The binder, a nanobody, covered a patch of short strands and adjoining loops on sporulation protein YqfC from Bacillales. This surface offered nonpolar side chains, a few charges and exposed backbone groups.

Target sequence: MRTSLSRRLRQAVANLMEIPKDAILDLPRITIIGGLQLYVENHKGIVEFTDHRLRLALNQGEMIILGKHLVVKSIFSKEILIEGEIDGIQYVH

Starting nanobody: QVQLQESGGGLVQPGGSLRLSCAASGSVSSIIQVGWYRQPPGKQREWVATITKDGSIDYADSVKGRFAISRDNAKNTVYLQMNDLKPEDTAVYYCNAVMRTGASWGQGTQVTVSS

Folding the sequences together gives this model.
């Protein structure tokens, strides 16, 4: 199979999925570690933070993390690690 | 705990520039991140830019390339340089400061971009 034909096939599949390849890298990702830690990648900033609520901006909408004794353990470019009792996670349009 | 005061807002023509300041006082050593947000008239507050204590910086797509966030640690002040301003940049601009156990907000400063 020639390289140009393979590229056309890959482009057609991407168009059918209707997801640009670059947008997938920017999607928020959430990892729960050990049941007491929550790690968020690709967030767009902290909107609200108390010991029972963390509200994060995303490229579309917001994420609300509900819990008790919430503490930021680490903060990096577009990444945040929190600890505490995690009671719920909600997306808000 | 931490108190924030924004300043530098005003009325400017399209294409103009403004620099906003966010001066922090109180327990400033506890700050791990400062962010800029804005609330356009009749709309929800939206994220604009962030700078972390270690110097990592990020911007919303709508302002990338036109706005620049910076920090003066000696003055405990974070700046938002806004260039090439457009009518859709009209909003009340707020800063917040994030600590390990919570966040504080400033009172806001009005930016109006109009001919």
């Amino acid at each position: 199979m020639r390289t140009s034909l393979s590229r056309r096939l890959r482009q057609a599949v991407a168009n059918l999925m209707e997801i640009p390849k670059d947008a997938i890298l920017d999607l928020p990702r959430i990892t729960i570690i050990g049941g007491l830690q929550l790690y968020v990648e690709n967030h767009k900033g902290i909107v609200e933070f108390t010991d029972h609520r963390l509200r994060l901006a995303l490229n579309q909408g917001e994420m609300i993390i509900l819990g008790k004794h919430l503490v930021v353990k680490s903060i990096f470019s577009k990444e945040i690690l929190i600890e505490g009792e995690i009671d719920g996670i909600q997306y808000v349009h | 705990q931490v108190q924030l005061q924004e300043s530098g807002g005003g009325l400017v023509q399209p294409g103009g520039s403004l620099r906003l300041s966010c001066a922090a006082s109180g327990s400033v050593s506890s700050i791990i991140q400062v962010g800029w947000y804005r609330q356009p008239p009749g709309k929800q507050r939206e994220w604009v830019a962030t700078i972390t204590k270690d110097g990592s910086i990020d911007y919303a797509d709508s302002v990338k390339g036109r706005f620049a966030i910076s920090r003066d640690n000696a003055k405990n002040t974070v700046y938002l340089q806004m260039n090439d301003l457009k009518p859709e940049d009209t909003a009340v601009y707020y800063c917040n400061a994030v600590m390990r156990t919570g966040a504080s907000w400033g009172q806001g400063t009005q930016v109006t971009v109009s001919s």

Numbering ran sequentially along each chain, without an antibody scheme. All structures, and all verdicts on whether binding rose, fell or held, came from computation rather than measurement.

At the start, the nanobody's CDR3 loop formed backbone hydrogen bonds with target F49 and V72, while CDR1 rested on target V72 and I75. Framework residues Y37, W47 and W105 lay along target K44 to V47, and D58 in CDR2 formed a salt bridge with target K78. Each trial edited the template, the best nanobody so far, and was compared with it.

Trial 1 combined D54->Y in CDR2 with T101->Y in CDR3, and the modelled interaction got weaker. D54 had made no lasting contact, and its replacement only grazed target I75. Y101 settled against target V71, where threonine had brushed several residues. Neither ring could be blamed individually.

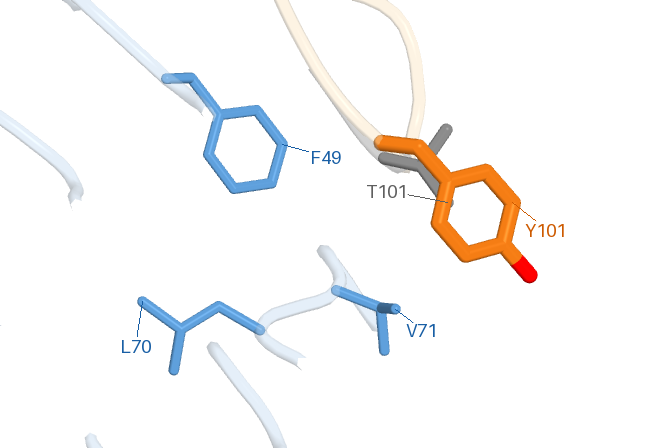
T101->Y near target F49, L70 and V71, with the old side chain gray, the new one orange and target residues blue. Dashes in these pictures mark polar contacts in a single prediction; the text goes by what most predictions agree on, which may be fewer bonds.

In trial 2, R100->G in CDR3 was predicted to be severely damaging. Arginine had hydrogen-bonded to the backbone of target V72 and K73, whereas the variant could not be placed reliably. Glycine lacks a side chain and probably also loosened the loop.

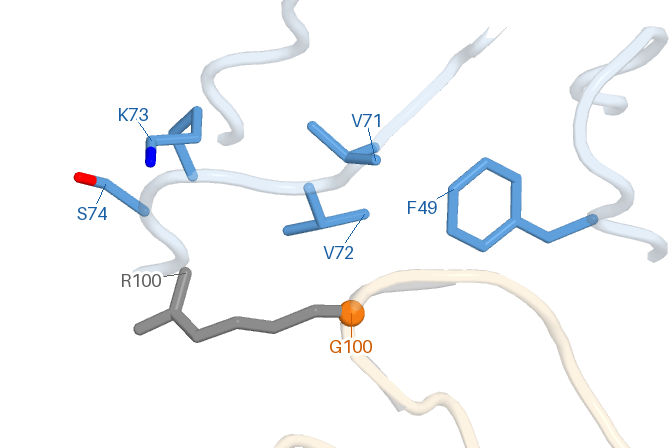
R100->G beside target V71, V72 and K73.

Trial 3, I32->L in CDR1, outperformed the template in silico and replaced it. Both residues lay against target V72 and I75. Leucine branches farther from the backbone and may have fitted this nonpolar pair more comfortably, although the contacts showed no difference.

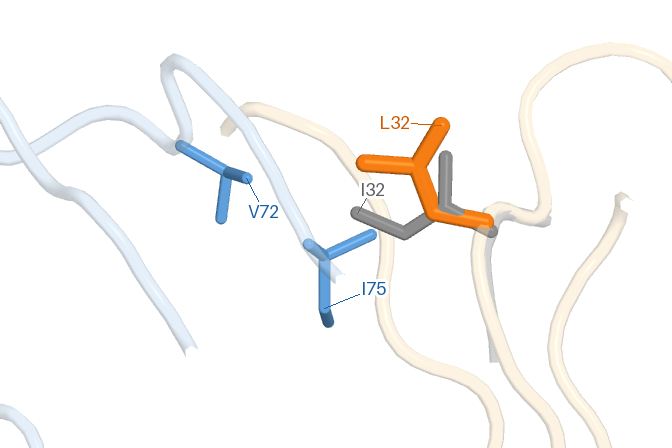
I32->L with target V72 and I75.

Trial 4 paired D58->W with R100->Y, leaving the nanobody far less likely to bind, by the model. No dependable pose emerged. Tryptophan could not reproduce the salt bridge to target K78, and tyrosine altered the residue bonded to target V72, so either might have been responsible.

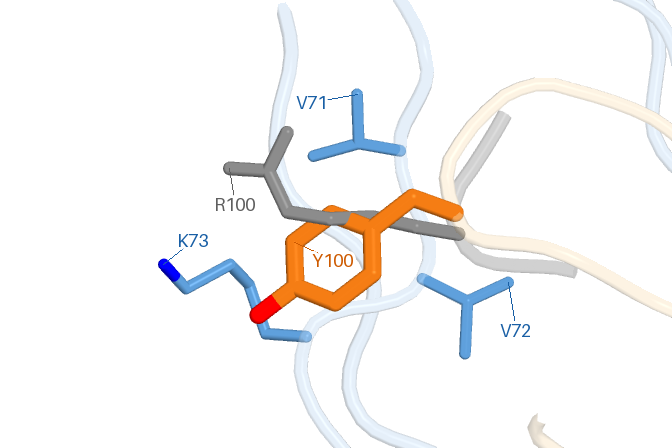
R100->Y near target V71, V72 and K73.

With N96->R in CDR3, trial 5 weakened the modelled interaction sharply. The small amide had hydrogen-bonded to the backbone of target I46. Arginine gave no trustworthy pose, perhaps because it was too long for the available space.

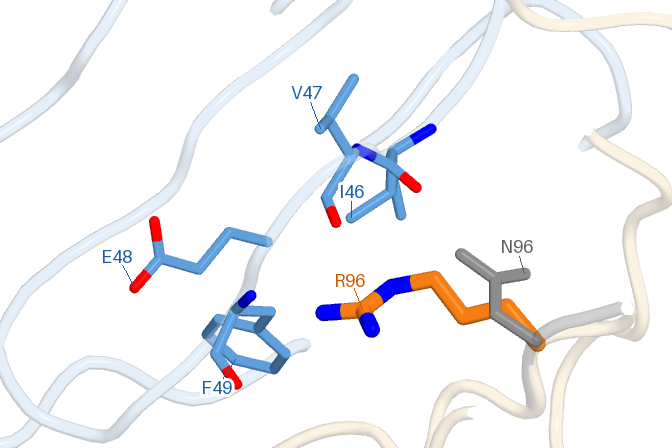
N96->R alongside target I46 to F49.

Trial 6 made Q33->K in CDR1 with R100->K and A103->E in CDR3, and underperformed heavily in silico. The original residues had engaged target I75, V72 and F49, respectively. Two new charges near nonpolar groups may have been costly, but the uncertain pose left the cause open.

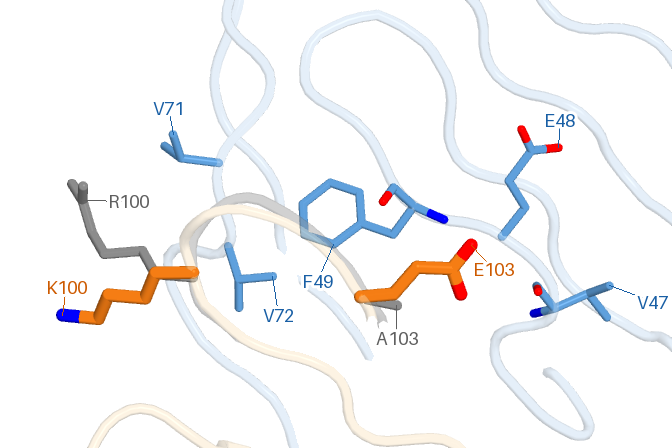
R100->K and A103->E near target E48, F49 and V72, with the variant overlaid on the earlier pose.

The edits of trial 7, N96->Y and A103->L, were predicted to be very damaging together. L103 kept the backbone bond to target F49 and added packing on target I46, E48 and F49. Y96, however, lost the hydrogen bond to target I46, and binder Y37 left target G45 while gaining V47. Crowding by the new ring was a plausible explanation.

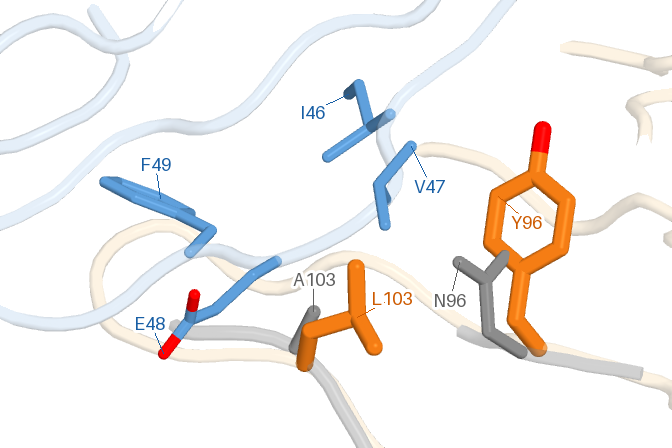
A103->L and N96->Y beside target I46 to F49.

Trial 8 introduced Q33->F, G102->L and A103->V, and the modelled interaction became much weaker. F33 reached target I46 as well as I75, while position 102 still only skimmed target F49. V103 leaned on target E48 and F49 but lost the backbone bond, and binder Y37 and W47 both left target G45. The added nonpolar contact apparently did not offset these losses.

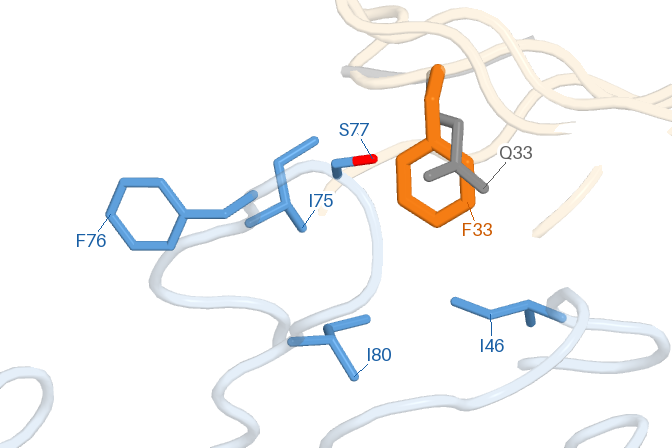
Q33->F near target I46, I75 and F76.

After Q33->I and R100->V in trial 9, the nanobody was less likely to bind, by the model. I33 still touched target I75, and V100 kept the backbone bond to target V72, which therefore did not require arginine. Binder T52 lost contact with target F76, but the contacts did not reveal which edit mattered.

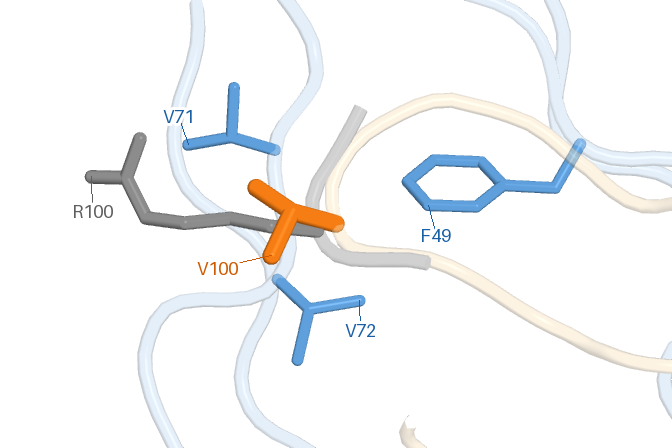
R100->V with target F49, V71 and V72.

L32->G, in trial 10, fell far below the template in silico. Leucine had covered target V72 and I75, whereas glycine scarcely reached I75. The loss of nonpolar packing was the likely cause.

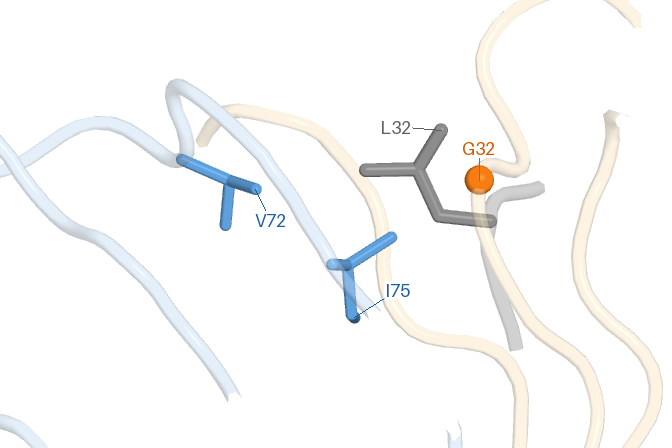
L32->G facing target V72 and I75.

In trial 11, T52->I in CDR2 was predicted to be tolerated, without an advantage. Isoleucine kept threonine's contact with target F76 and extended to target S77, which also gained a hydrogen bond from binder D58. These additions brought no clear benefit, so the template kept T52.

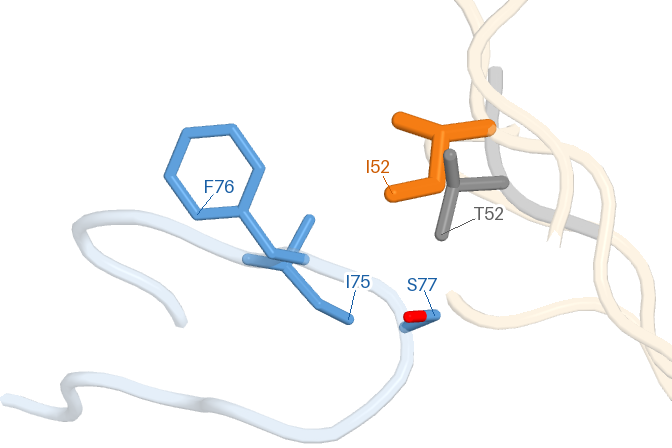
T52->I near target I75, F76 and S77.

Trial 12 joined I57->R in CDR2 with N96->E, and the modelled interaction got stronger. Both edits entered the template. R57 made no persistent contact, where isoleucine had grazed target S77, and E96 packed against target I46 in place of the hydrogen bond. Binder W47 moved from target K44 and G45 to K78, while binder D58 traded packing on K78 for packing and a hydrogen bond at target S77. The gain may thus have been indirect.

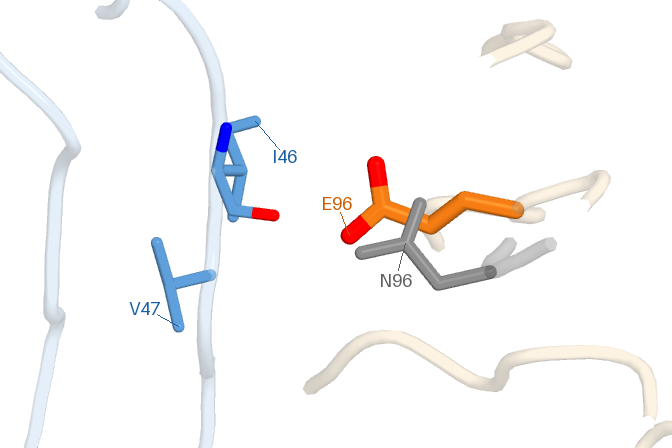
N96->E beside target I46 and V47.

Trial 13, with T52->F, R100->L and A103->M, made binding much less likely, by the model. The pose shifted, and F52, replacing a residue with no stable contact, met target H43, K44, S77 and K78. L100 and M103 rested on target I75 and E48, but their backbone bonds to target V72 and F49 were gone. Binder L32 also left target V72. The new packing seemed a poor substitute for the original alignment.

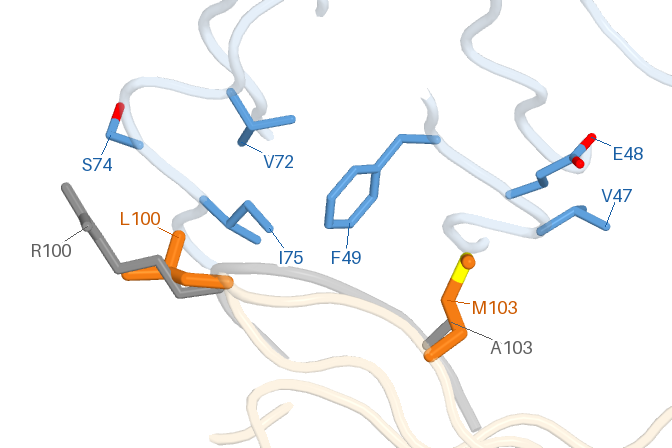
R100->L and A103->M near target E48, F49, V72 and I75, with the old binder overlaid on the new pose.

T50->S in CDR2 and G102->D together underperformed in silico in trial 14. Serine, one methyl group smaller, nearly lost threonine's contact with target S77, while D102, like glycine, hardly touched target F49. Binder T101 gained a backbone bond to target D51, but binder L32 left target I75 and the salt bridge to target K78 broke, which probably outweighed it.

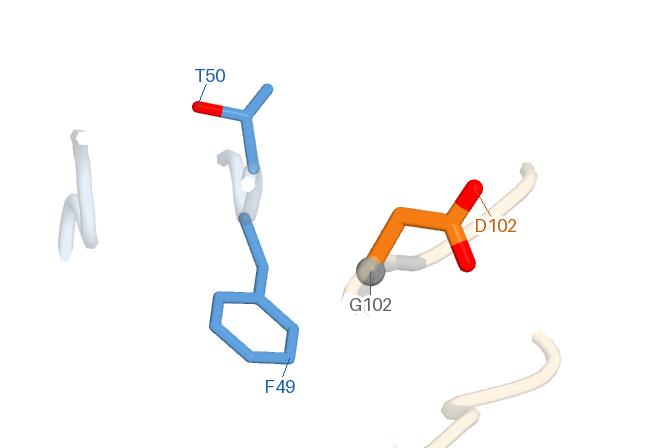
G102->D near target F49 and T50.

Trial 15 brought together S56->H in CDR2, E96->N and A103->L, a set predicted to be advantageous. It became the template, retaining L32 and R57. H56 lay against target F76, where serine had made no regular contact, and N96 restored the hydrogen bond to target I46. L103 spread over target I46 to F49 while keeping its backbone bond. No edit could be credited alone, but leucine's presence here suggested that Y96, or its pairing with leucine, had been the problem in trial 7.

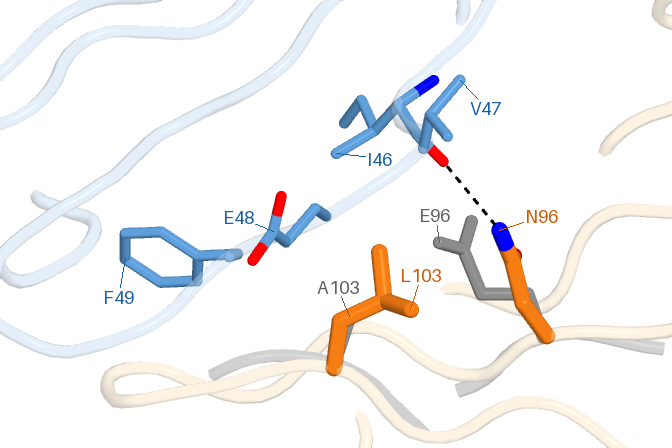
A103->L and E96->N along target I46 to F49.

In trial 16, L32->F, T52->R and R100->Y greatly weakened the modelled interaction. L32 had covered target V72 and I75, T52 had brushed target S77, and R100 had bonded to target V72. The variant had no reliable pose from which to separate their effects.

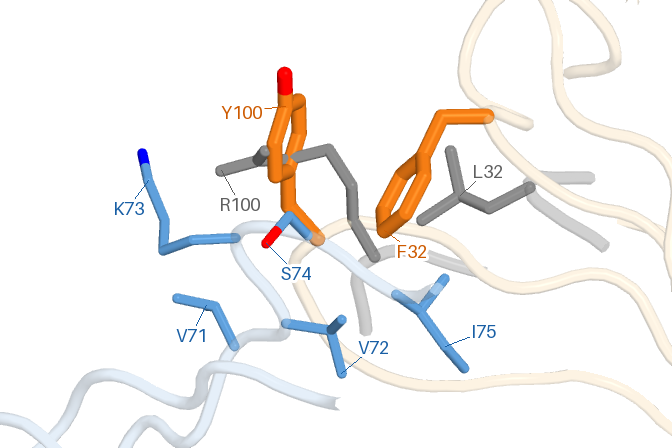
R100->Y and L32->F near target V71 to I75.

Trial 17 made L32->F alone, which was predicted to be damaging. Phenylalanine met the same target residues, V72 and I75, so the contacts did not explain the decline. A flat, rigid ring may have fitted less well than leucine. The drop was smaller than in trial 16, implicating the other edits there as well.

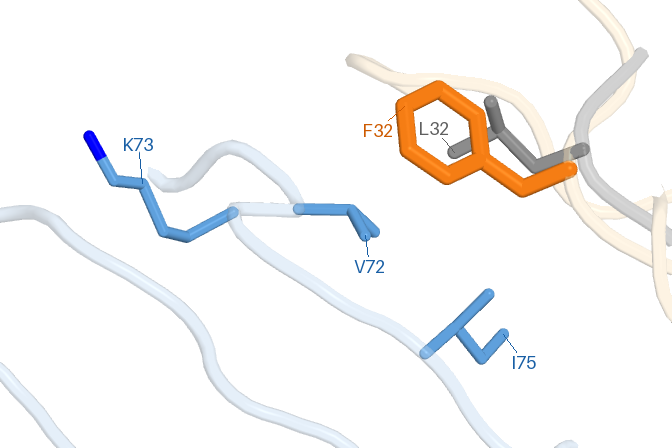
L32->F with target V72, K73 and I75.

The best design overall came from trial 15 and far outperformed the start in silico, with a confidently predicted interface. It carried I32->L, S56->H, I57->R and A103->L, with position 96 back at asparagine.

Final nanobody: QVQLQESGGGLVQPGGSLRLSCAASGSVSSILQVGWYRQPPGKQREWVATITKDGHRDYADSVKGRFAISRDNAKNTVYLQMNDLKPEDTAVYYCNAVMRTGLSWGQGTQVTVSS

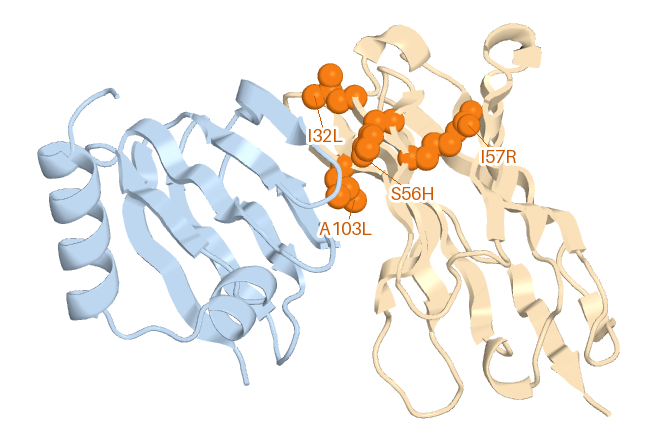
The final complex, with the target pale blue, the binder pale orange and side chains that differ from the start as orange spheres.

Overall, the predictions favored a binder that engaged the target's backbone, with N96 and Y37 bonding to target I46, W105 to V47, L103 to F49 and R100 to V72. Around these bonds they favored moderate nonpolar bulk. Leucine suited position 32, over target V72 and I75, better than isoleucine, phenylalanine or glycine. The preferred combination also placed leucine at 103 and histidine at 56, against target F76. Near target S77 and K78, it kept binder T50, W47 and the acidic D58.

The predictions argued against large residues at binder position 96, where asparagine and glutamate both appeared in improved designs. They also argued against replacing R100, since every variant lacking it fared worse, although only glycine was tested alone. Above all, they disfavored added bulk that gained contacts at the expense of the backbone hydrogen bonds.